Interviewer: This site mixes exposed greasy side chains with charges of both signs and a serine-rich loop, so a binder has to cover the first without stranding the polar groups away from water. The target is the SH3 domain-binding glutamic acid-rich-like protein from Acanthomorphata: MVIKVYIASSSGSVAVKKHQQEVVGFLEANRISFQEVDITMLEEQRLWMYRNIPQDRQPEKGNPLPPQIFNEDHYCGDYEDFFQSKENNTVFAFLGLSSQTSVKDSES

The starting design is a 79-residue minibinder: SEEEERLEREYEEAIRRAMRAYERAKRKVEREGDEGKLRRLEELKKLAGKYMFEPADENLEKAIRVLREVTRELEALMQ

Here is the predicted structure of the unmutated complex.
Amino acid sequence: MVIKVYIASSSGSVAVKKHQQEVVGFLEANRISFQEVDITMLEEQRLWMYRNIPQDRQPEKGNPLPPQIFNEDHYCGDYEDFFQSKENNTVFAFLGLSSQTSVKDSES
Amino acid sequence: SEEEERLEREYEEAIRRAMRAYERAKRKVEREGDEGKLRRLEELKKLAGKYMFEPADENLEKAIRVLREVTRELEALMQ
């Protein structure tokens, strides 16, 4: 499983930069394996990001802002979702990662 | 409003045009190996990025103007 964090590396809003640093810094500090996807000038990656955020989680106005977090092709959430998962101690569930042994009765 | 929706559409178009111009200019300039143009590419990328990832309630008119200028300069690098 590969966690991907979509980011904009060039100058952007102060909030975007801070949120990206908080997400990346947390993943690094907790030794969670991830990849950064820099969308600053990558149209295909930016469009993929937009298309793969579920419609009911898209902003009402404007474009989704980095950071955006995926596990492979599955959308985990944005900075607010990440922050909430940290507050609730549910970050591994938020990322779709198991915090238990690899085998468990998960379904029928 | 209709006015805000029009501005948002123009903004999205300006972003797309700048990204496409950058992709084309980058390929050409990297093939040529011109260090001056490579530095200008990096400067234009940073300038565009400053205006491409703004919250919806920011001043879109300025962002559109800057992105269109960036697009023109990127196209000039391909001359």

How do they meet?

Designer: Every structure and binding effect here is predicted, and none is measured. I'll mark the target's residues as such; all others are the binder's. M19 and Y22 on helix 1 and K45, A48 and M52 on helix 2 surround target M41. In the following loop, F53 rests against target A8, I39, T40 and P66.

Interviewer: The first step is K50R, where a helix 2 lysine grazes target S10, S11 and G12. Is binding preserved?

Designer: Yes, essentially preserved in the prediction. Arginine lies against target G12 and shares a backbone hydrogen bond with target S10. That bond needs no particular side chain, which may explain the tie. We keep lysine.

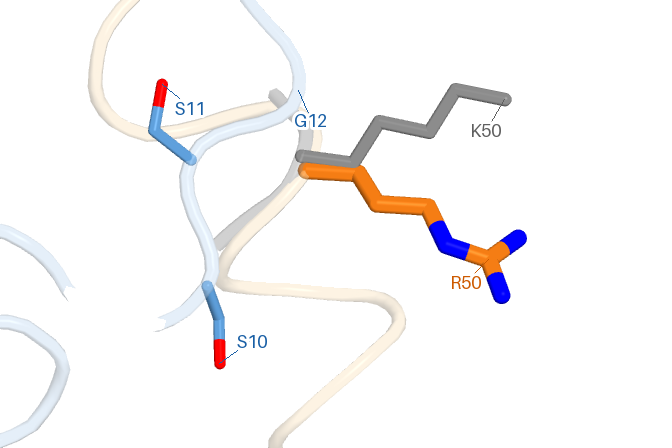
K50R beside target S10, S11 and G12, with the old side chain gray, the new one orange and target residues blue. Throughout, dashed lines are the polar contacts of just the one model drawn; a bond that most other predictions lack is treated as absent in the text.

Interviewer: R16, on helix 1, lightly brushes target E43 and R46. Is R16K worse at binding?

Designer: No, they're predicted to be comparable. Lysine still brushes target E43 and retains the charge, so little seems to change. R16 stays.

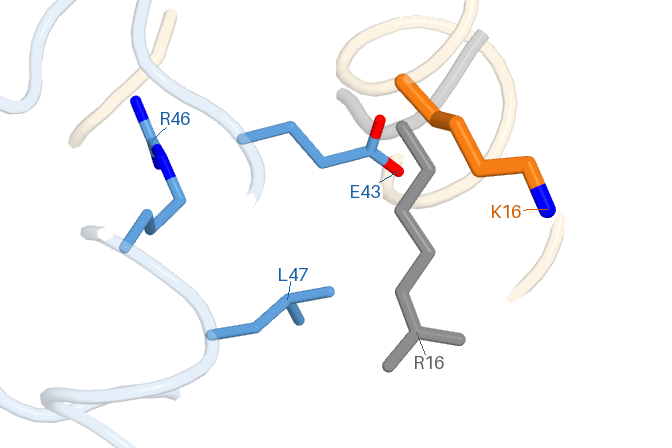
R16K near target E43, R46 and L47.

Interviewer: E8 has no lasting target contact, while G49 skims target S10, S11, G12 and T40. Does E8Y+G49Y impair binding?

Designer: Yes, predicted binding is severely impaired, and no reliable pose emerges. A tyrosine may not fit where glycine lies so near the target, though the two swaps aren't separated.

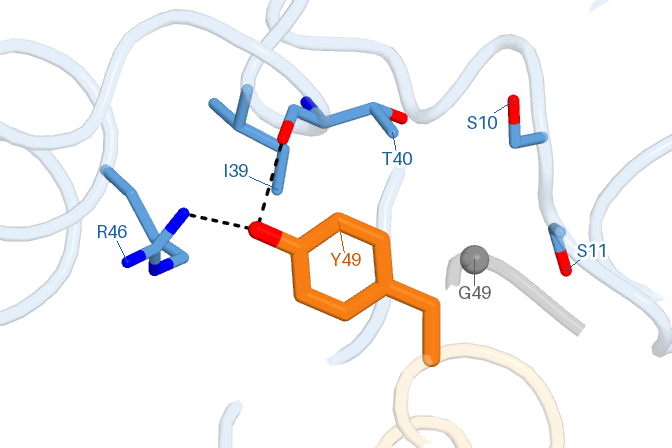
G49Y among target S10, S11, I39, T40 and R46.

Interviewer: R20 leans on target E43. What would you expect R20E to do to binding?

Designer: Probably nothing. The glutamate sits near the like charge of target E43 without a clear penalty, perhaps because water screens the repulsion. We keep R20.

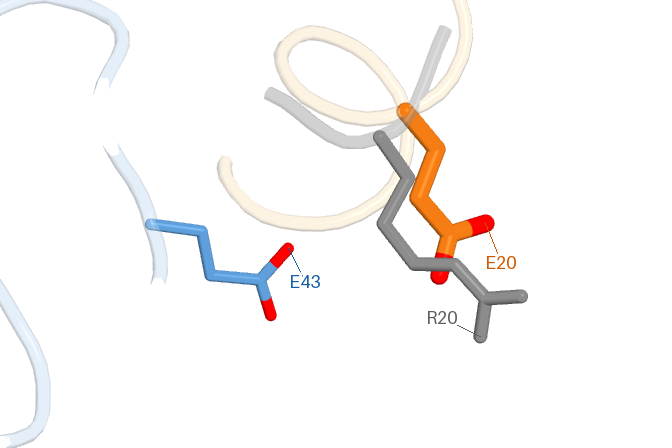
R20E next to target E43.

Interviewer: M19 contacts target M41, E43 and R46, and A48 also meets that methionine. True or false: M19F+A48M would favor binding.

Designer: False; it's predicted to disfavor binding. The pose becomes uncertain. Two larger side chains may overcrowd the space around target M41.

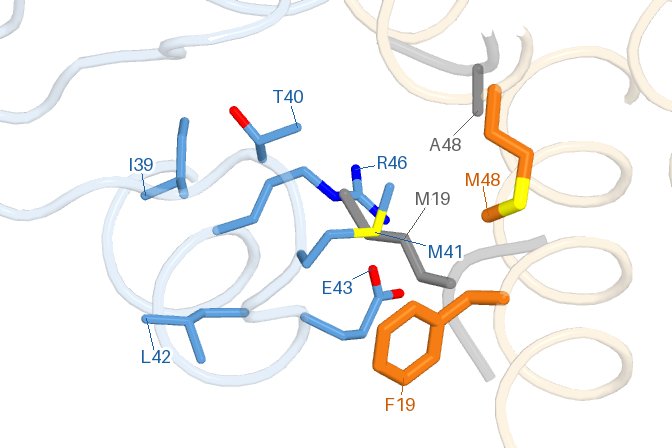
M19F+A48M around target M41, E43 and R46.

Interviewer: A56, in the loop, touches target K61. Does binding survive A56V?

Designer: Yes, the modelled binding is essentially unchanged. Valine reaches target G62 as well, apparently too small a gain to matter, and isn't adopted.

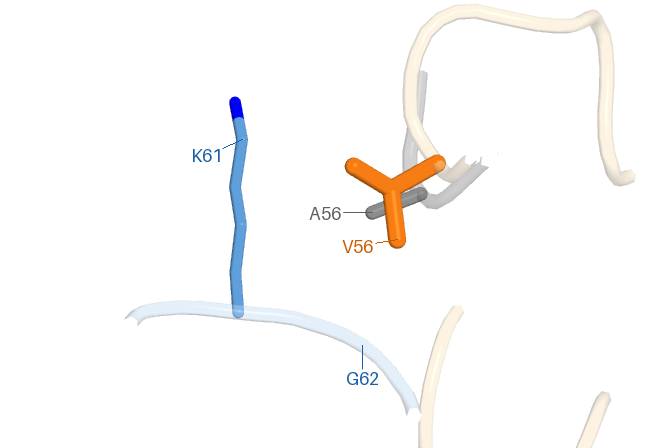
A56V beside target K61 and G62.

Interviewer: E12, on helix 1, only just reaches target N63. Is E12S worse than the starting design?

Designer: No, it's predicted to be better, and it becomes the working design. Serine holds no target contact, but M52 now meets target T40 and F53 meets target R46. The benefit may come indirectly, from how the binder settles.

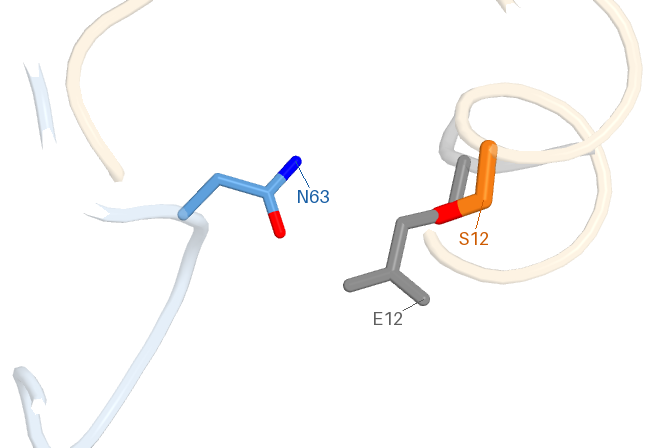
E12S near target N63.

Interviewer: M19 lies against target M41, E43 and R46, and A56 against target K61. Does M19E+A56Y impair binding?

Designer: No, it improves predicted binding, and both swaps join the working design. E19 still contacts target M41 and E43, despite the latter's like charge, and adds a salt bridge to target R46. Y56 covers target K61 and G62. Elsewhere, K50 gains a backbone hydrogen bond to target G12, while K45 loses a salt bridge to target D38. Either the new charge pair or the broader ring could be responsible.

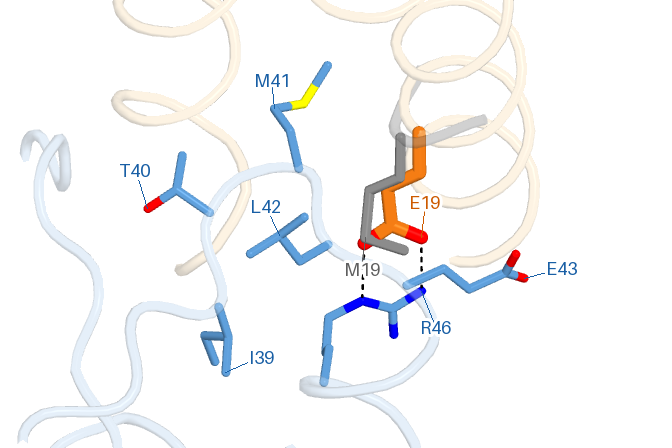
M19E among target M41, E43 and R46.

Interviewer: K62, on helix 3, makes no stable contact with the target. What should K62G do, if anything?

Designer: Probably weaken binding. Glycine makes no contact either, and the bond from K50 to target G12 disappears. Glycine's flexibility may loosen the helix that supports the binding face.

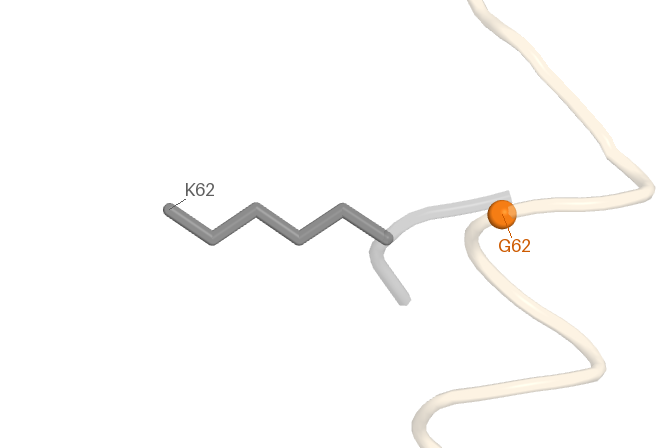
K62G, with no target residue close enough to draw.

Interviewer: Y56 rests on target K61 and G62. True or false: Y56E would favor binding.

Designer: False; the prediction is weaker binding. Glutamate fails to engage the target, even with that lysine nearby. M52 also leaves target M41, and P55 leaves target L65. Alanine, valine and tyrosine all make contact here, suggesting that packing serves better than negative charge.

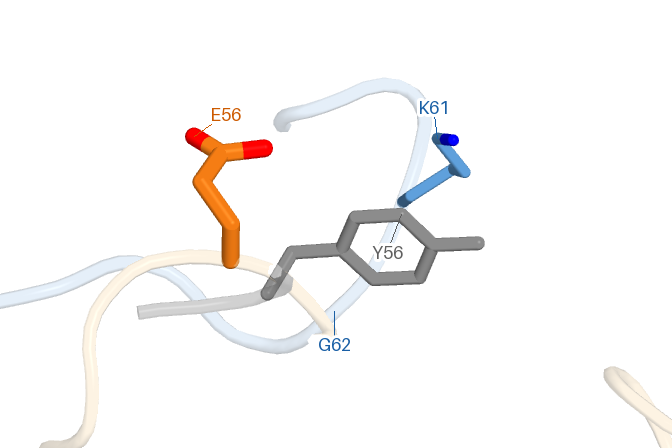
Y56E beside target K61 and G62.

Interviewer: E4 forms a salt bridge with target K61, while Y22 and M52 flank target M41. Is binding preserved with E4W+Y22W+M52V?

Designer: No, it's predicted to fall sharply. W22 still meets target M41, but W4 loses the bridge and V52 merely grazes target R46. New contacts from E54 to target S13 apparently can't compensate. No single swap can be blamed.

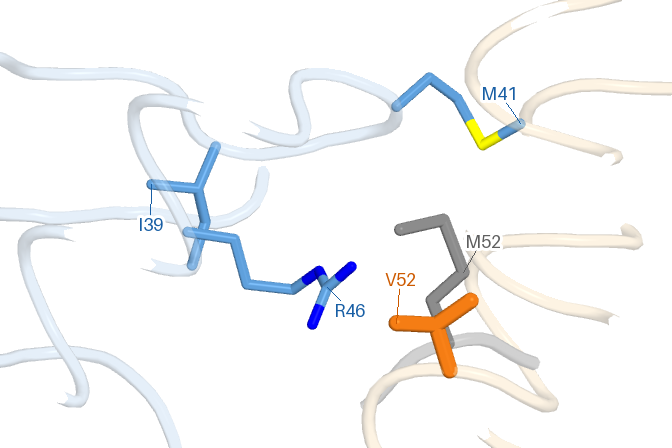
M52V near target I39, M41 and R46.

Interviewer: E8 now skims target K61 and G62, and F53 sits against target A8, I39, T40 and P66. Is E8K+F53Y worse than the working design?

Designer: Yes, worse in the prediction. K8 has no lasting contact, Y53 trades target P66 for target S11, and E4 loses its bridge. The added hydroxyl may shift the ring, or the new lysine may repel target K61.

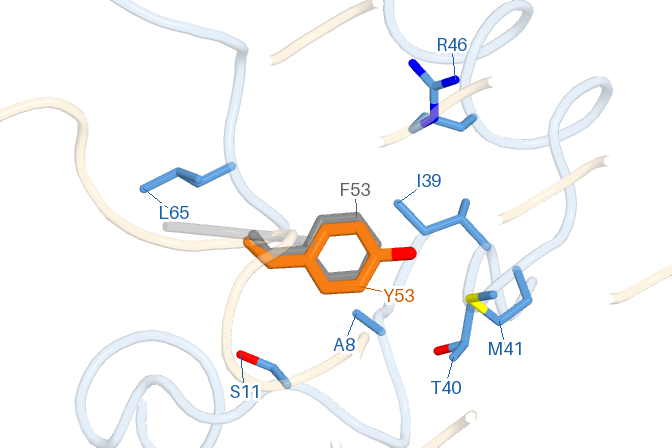
F53Y among target A8, S11, I39 and T40.

Interviewer: S12 brushes target N63, M52 contacts target M41, and E54 grazes target L65. Does S12E+M52I+E54R impair binding?

Designer: No, predicted binding improves greatly, and all three are carried forward. The restored E12 now forms a salt bridge with target R46, I52 only skims target M41 and R46, and R54 lies against target G12. K45 regains target D38, while K50 and F53 meet target S11. Since removing E12 helps in the earlier setting, its value probably depends on its neighbors, and the credit belongs to the combination.

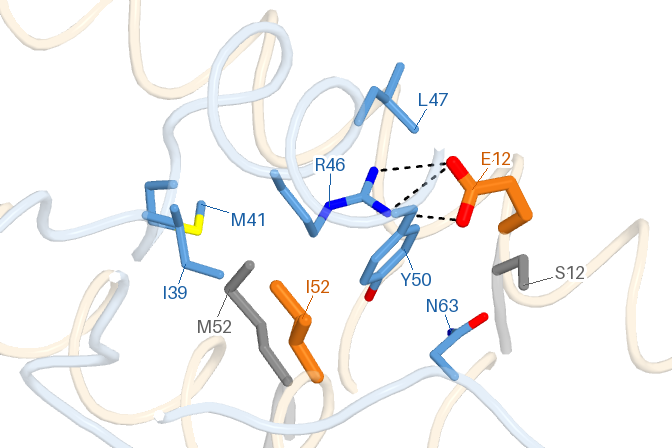
S12E+M52I near target M41, R46 and N63.

Interviewer: E19 touches target M41 and E43 and pairs with target R46. What do you expect from E19V?

Designer: Probably much weaker binding. Valine keeps only target M41, while A48 loses that residue, R20 leaves target E43, and F53 loses a backbone hydrogen bond to target G12. This single swap suggests that glutamate's reach and charge help seat the whole interface.

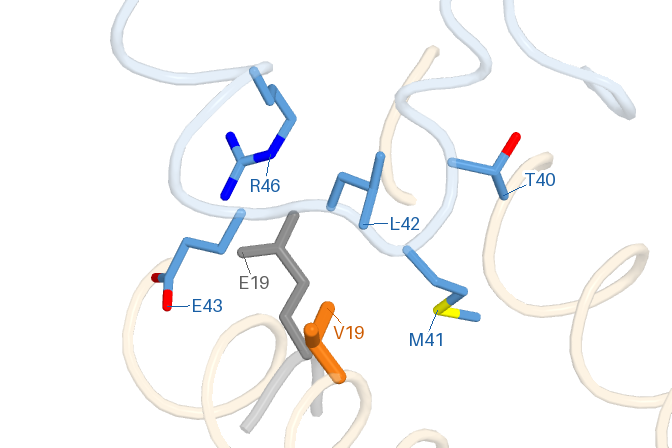
E19V among target M41, E43 and R46.

Interviewer: E12 pairs with target R46. R16 now pairs with target E43, close to the like charges of target R46 and R51. True or false: E12F+R16F would favor binding.

Designer: False; it's expected to disfavor binding heavily. The binder has no dependable placement. Two rigid, uncharged rings are probably a poor match for this charged target helix.

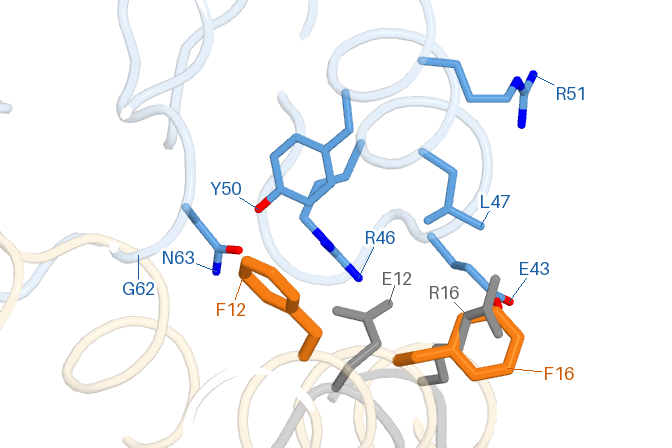
E12F+R16F facing target E43, R46, Y50 and R51.

Interviewer: R16 and R20 both bridge to target E43, and L74 on helix 3 just reaches target M41. Is binding preserved with R16P+R20D+L74V?

Designer: Yes, essentially preserved, as computed. P16 only brushes target E43 and R46, D20 and V74 hold no contact, and E12 exchanges its bridge for a hydrogen bond to target N63. The contacts don't explain this tolerance, especially with proline in a helix, but those bridges appear dispensable. The working design stays.

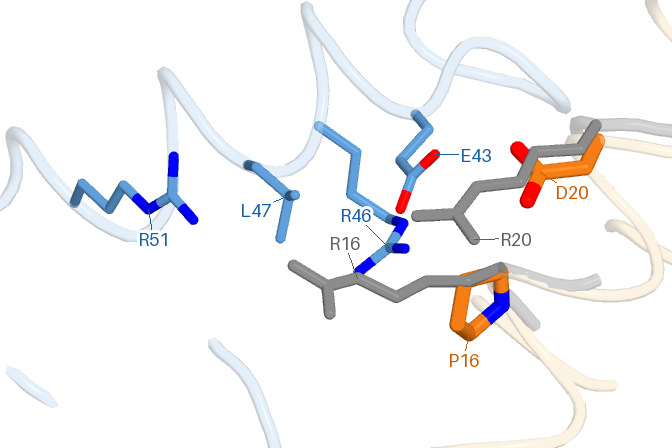
R16P+R20D near target E43, R46, L47 and R51.

Interviewer: A18 grazes target M41, E19 bridges to target R46, and F53 nestles among target A8, S11, I39, T40, R46 and P66. Is A18F+E19S+F53H worse at binding?

Designer: Yes, far worse by prediction, with no trustworthy pose. Serine removes a charge, histidine is smaller and more polar than phenylalanine, and F18 adds bulk. Any of these could contribute.

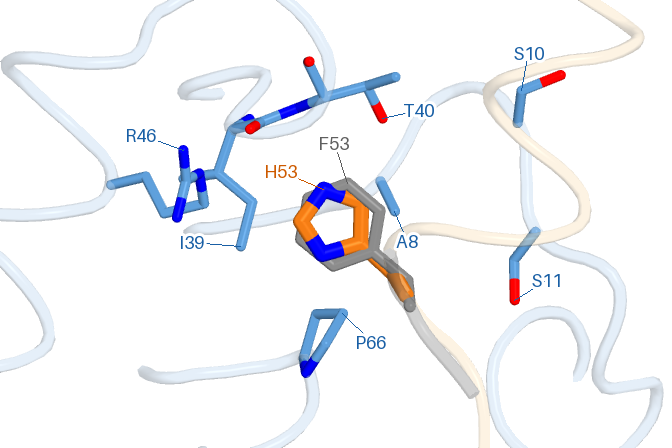
F53H among target A8, I39, T40 and P66.

Interviewer: R20 pairs with target E43, and A48 sits against target M41. Does R20E+A48L impair binding?

Designer: Yes, modelled binding is badly impaired, and the pose is unresolved. R20E alone is neutral in the starting design, so I suspect leucine crowds target M41, although the setting has changed since then.

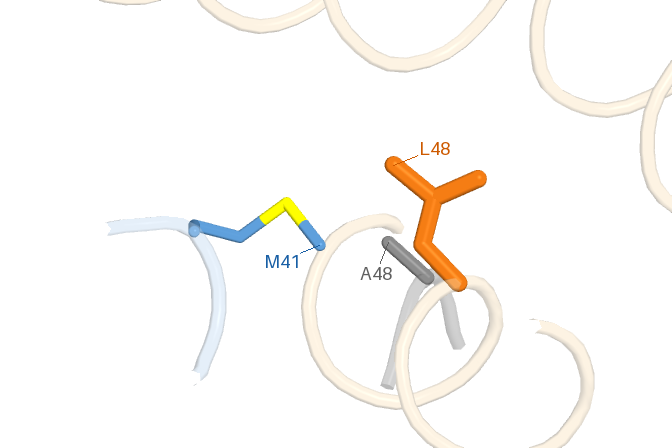
A48L beside target M41.

Interviewer: Besides R20's bridge to target E43, K45 bridges to target D38 and lies along target T40 and M41, and P55 touches target S13. What would R20E+K45L+P55Y do?

Designer: Probably weaken binding a great deal. There's no reliable pose to inspect. Leucine can't replace lysine's charge, and losing proline may relax the loop, but the effects can't be separated.

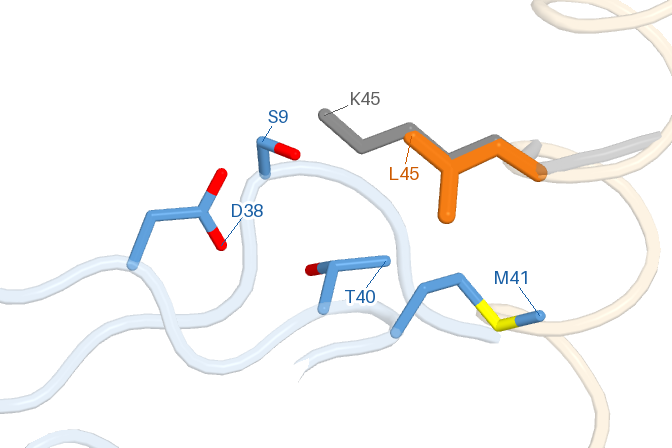
K45L, laid onto the earlier design's pose, near target S9, D38, T40 and M41.

Interviewer: Which design comes out best overall?

Designer: The one carrying M19E+M52I+E54R+A56Y, with position 12 back at glutamate. It has a confident modelled interface and is predicted to bind far better than the start: SEEEERLEREYEEAIRRAERAYERAKRKVEREGDEGKLRRLEELKKLAGKYIFRPYDENLEKAIRVLREVTRELEALMQ

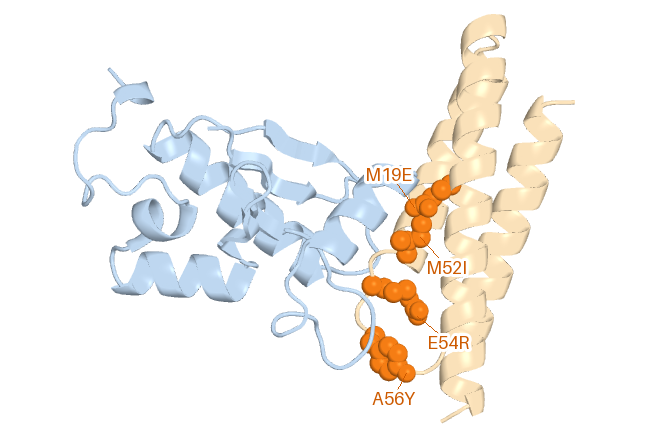
The whole final complex, with the target pale blue, the binder pale orange and side chains that differ from the start as orange spheres.

Interviewer: So what does this target want from a binder?

Designer: The predictions favor a close fit around target M41, built from Y22, a small A48 and the long side chains of E19 and K45, whose charged tips pair with target R46 and D38 respectively. In the loop, they favor phenylalanine at 53 against target A8, I39, T40 and P66, and a side chain such as tyrosine at 56 to cover target K61 and G62. Single swaps support E19 and Y56, whereas I52 and R54 are favored only as a group with E12.

They disfavor valine at 19, glutamate at 56 and glycine at 62. Judging from combined swaps, they also argue against bulk at 48 or 49, more polar rings at 53, and aromatics at both 12 and 16. The arginine bridges to target E43 look optional, so a contact seen in a model doesn't necessarily add to predicted binding.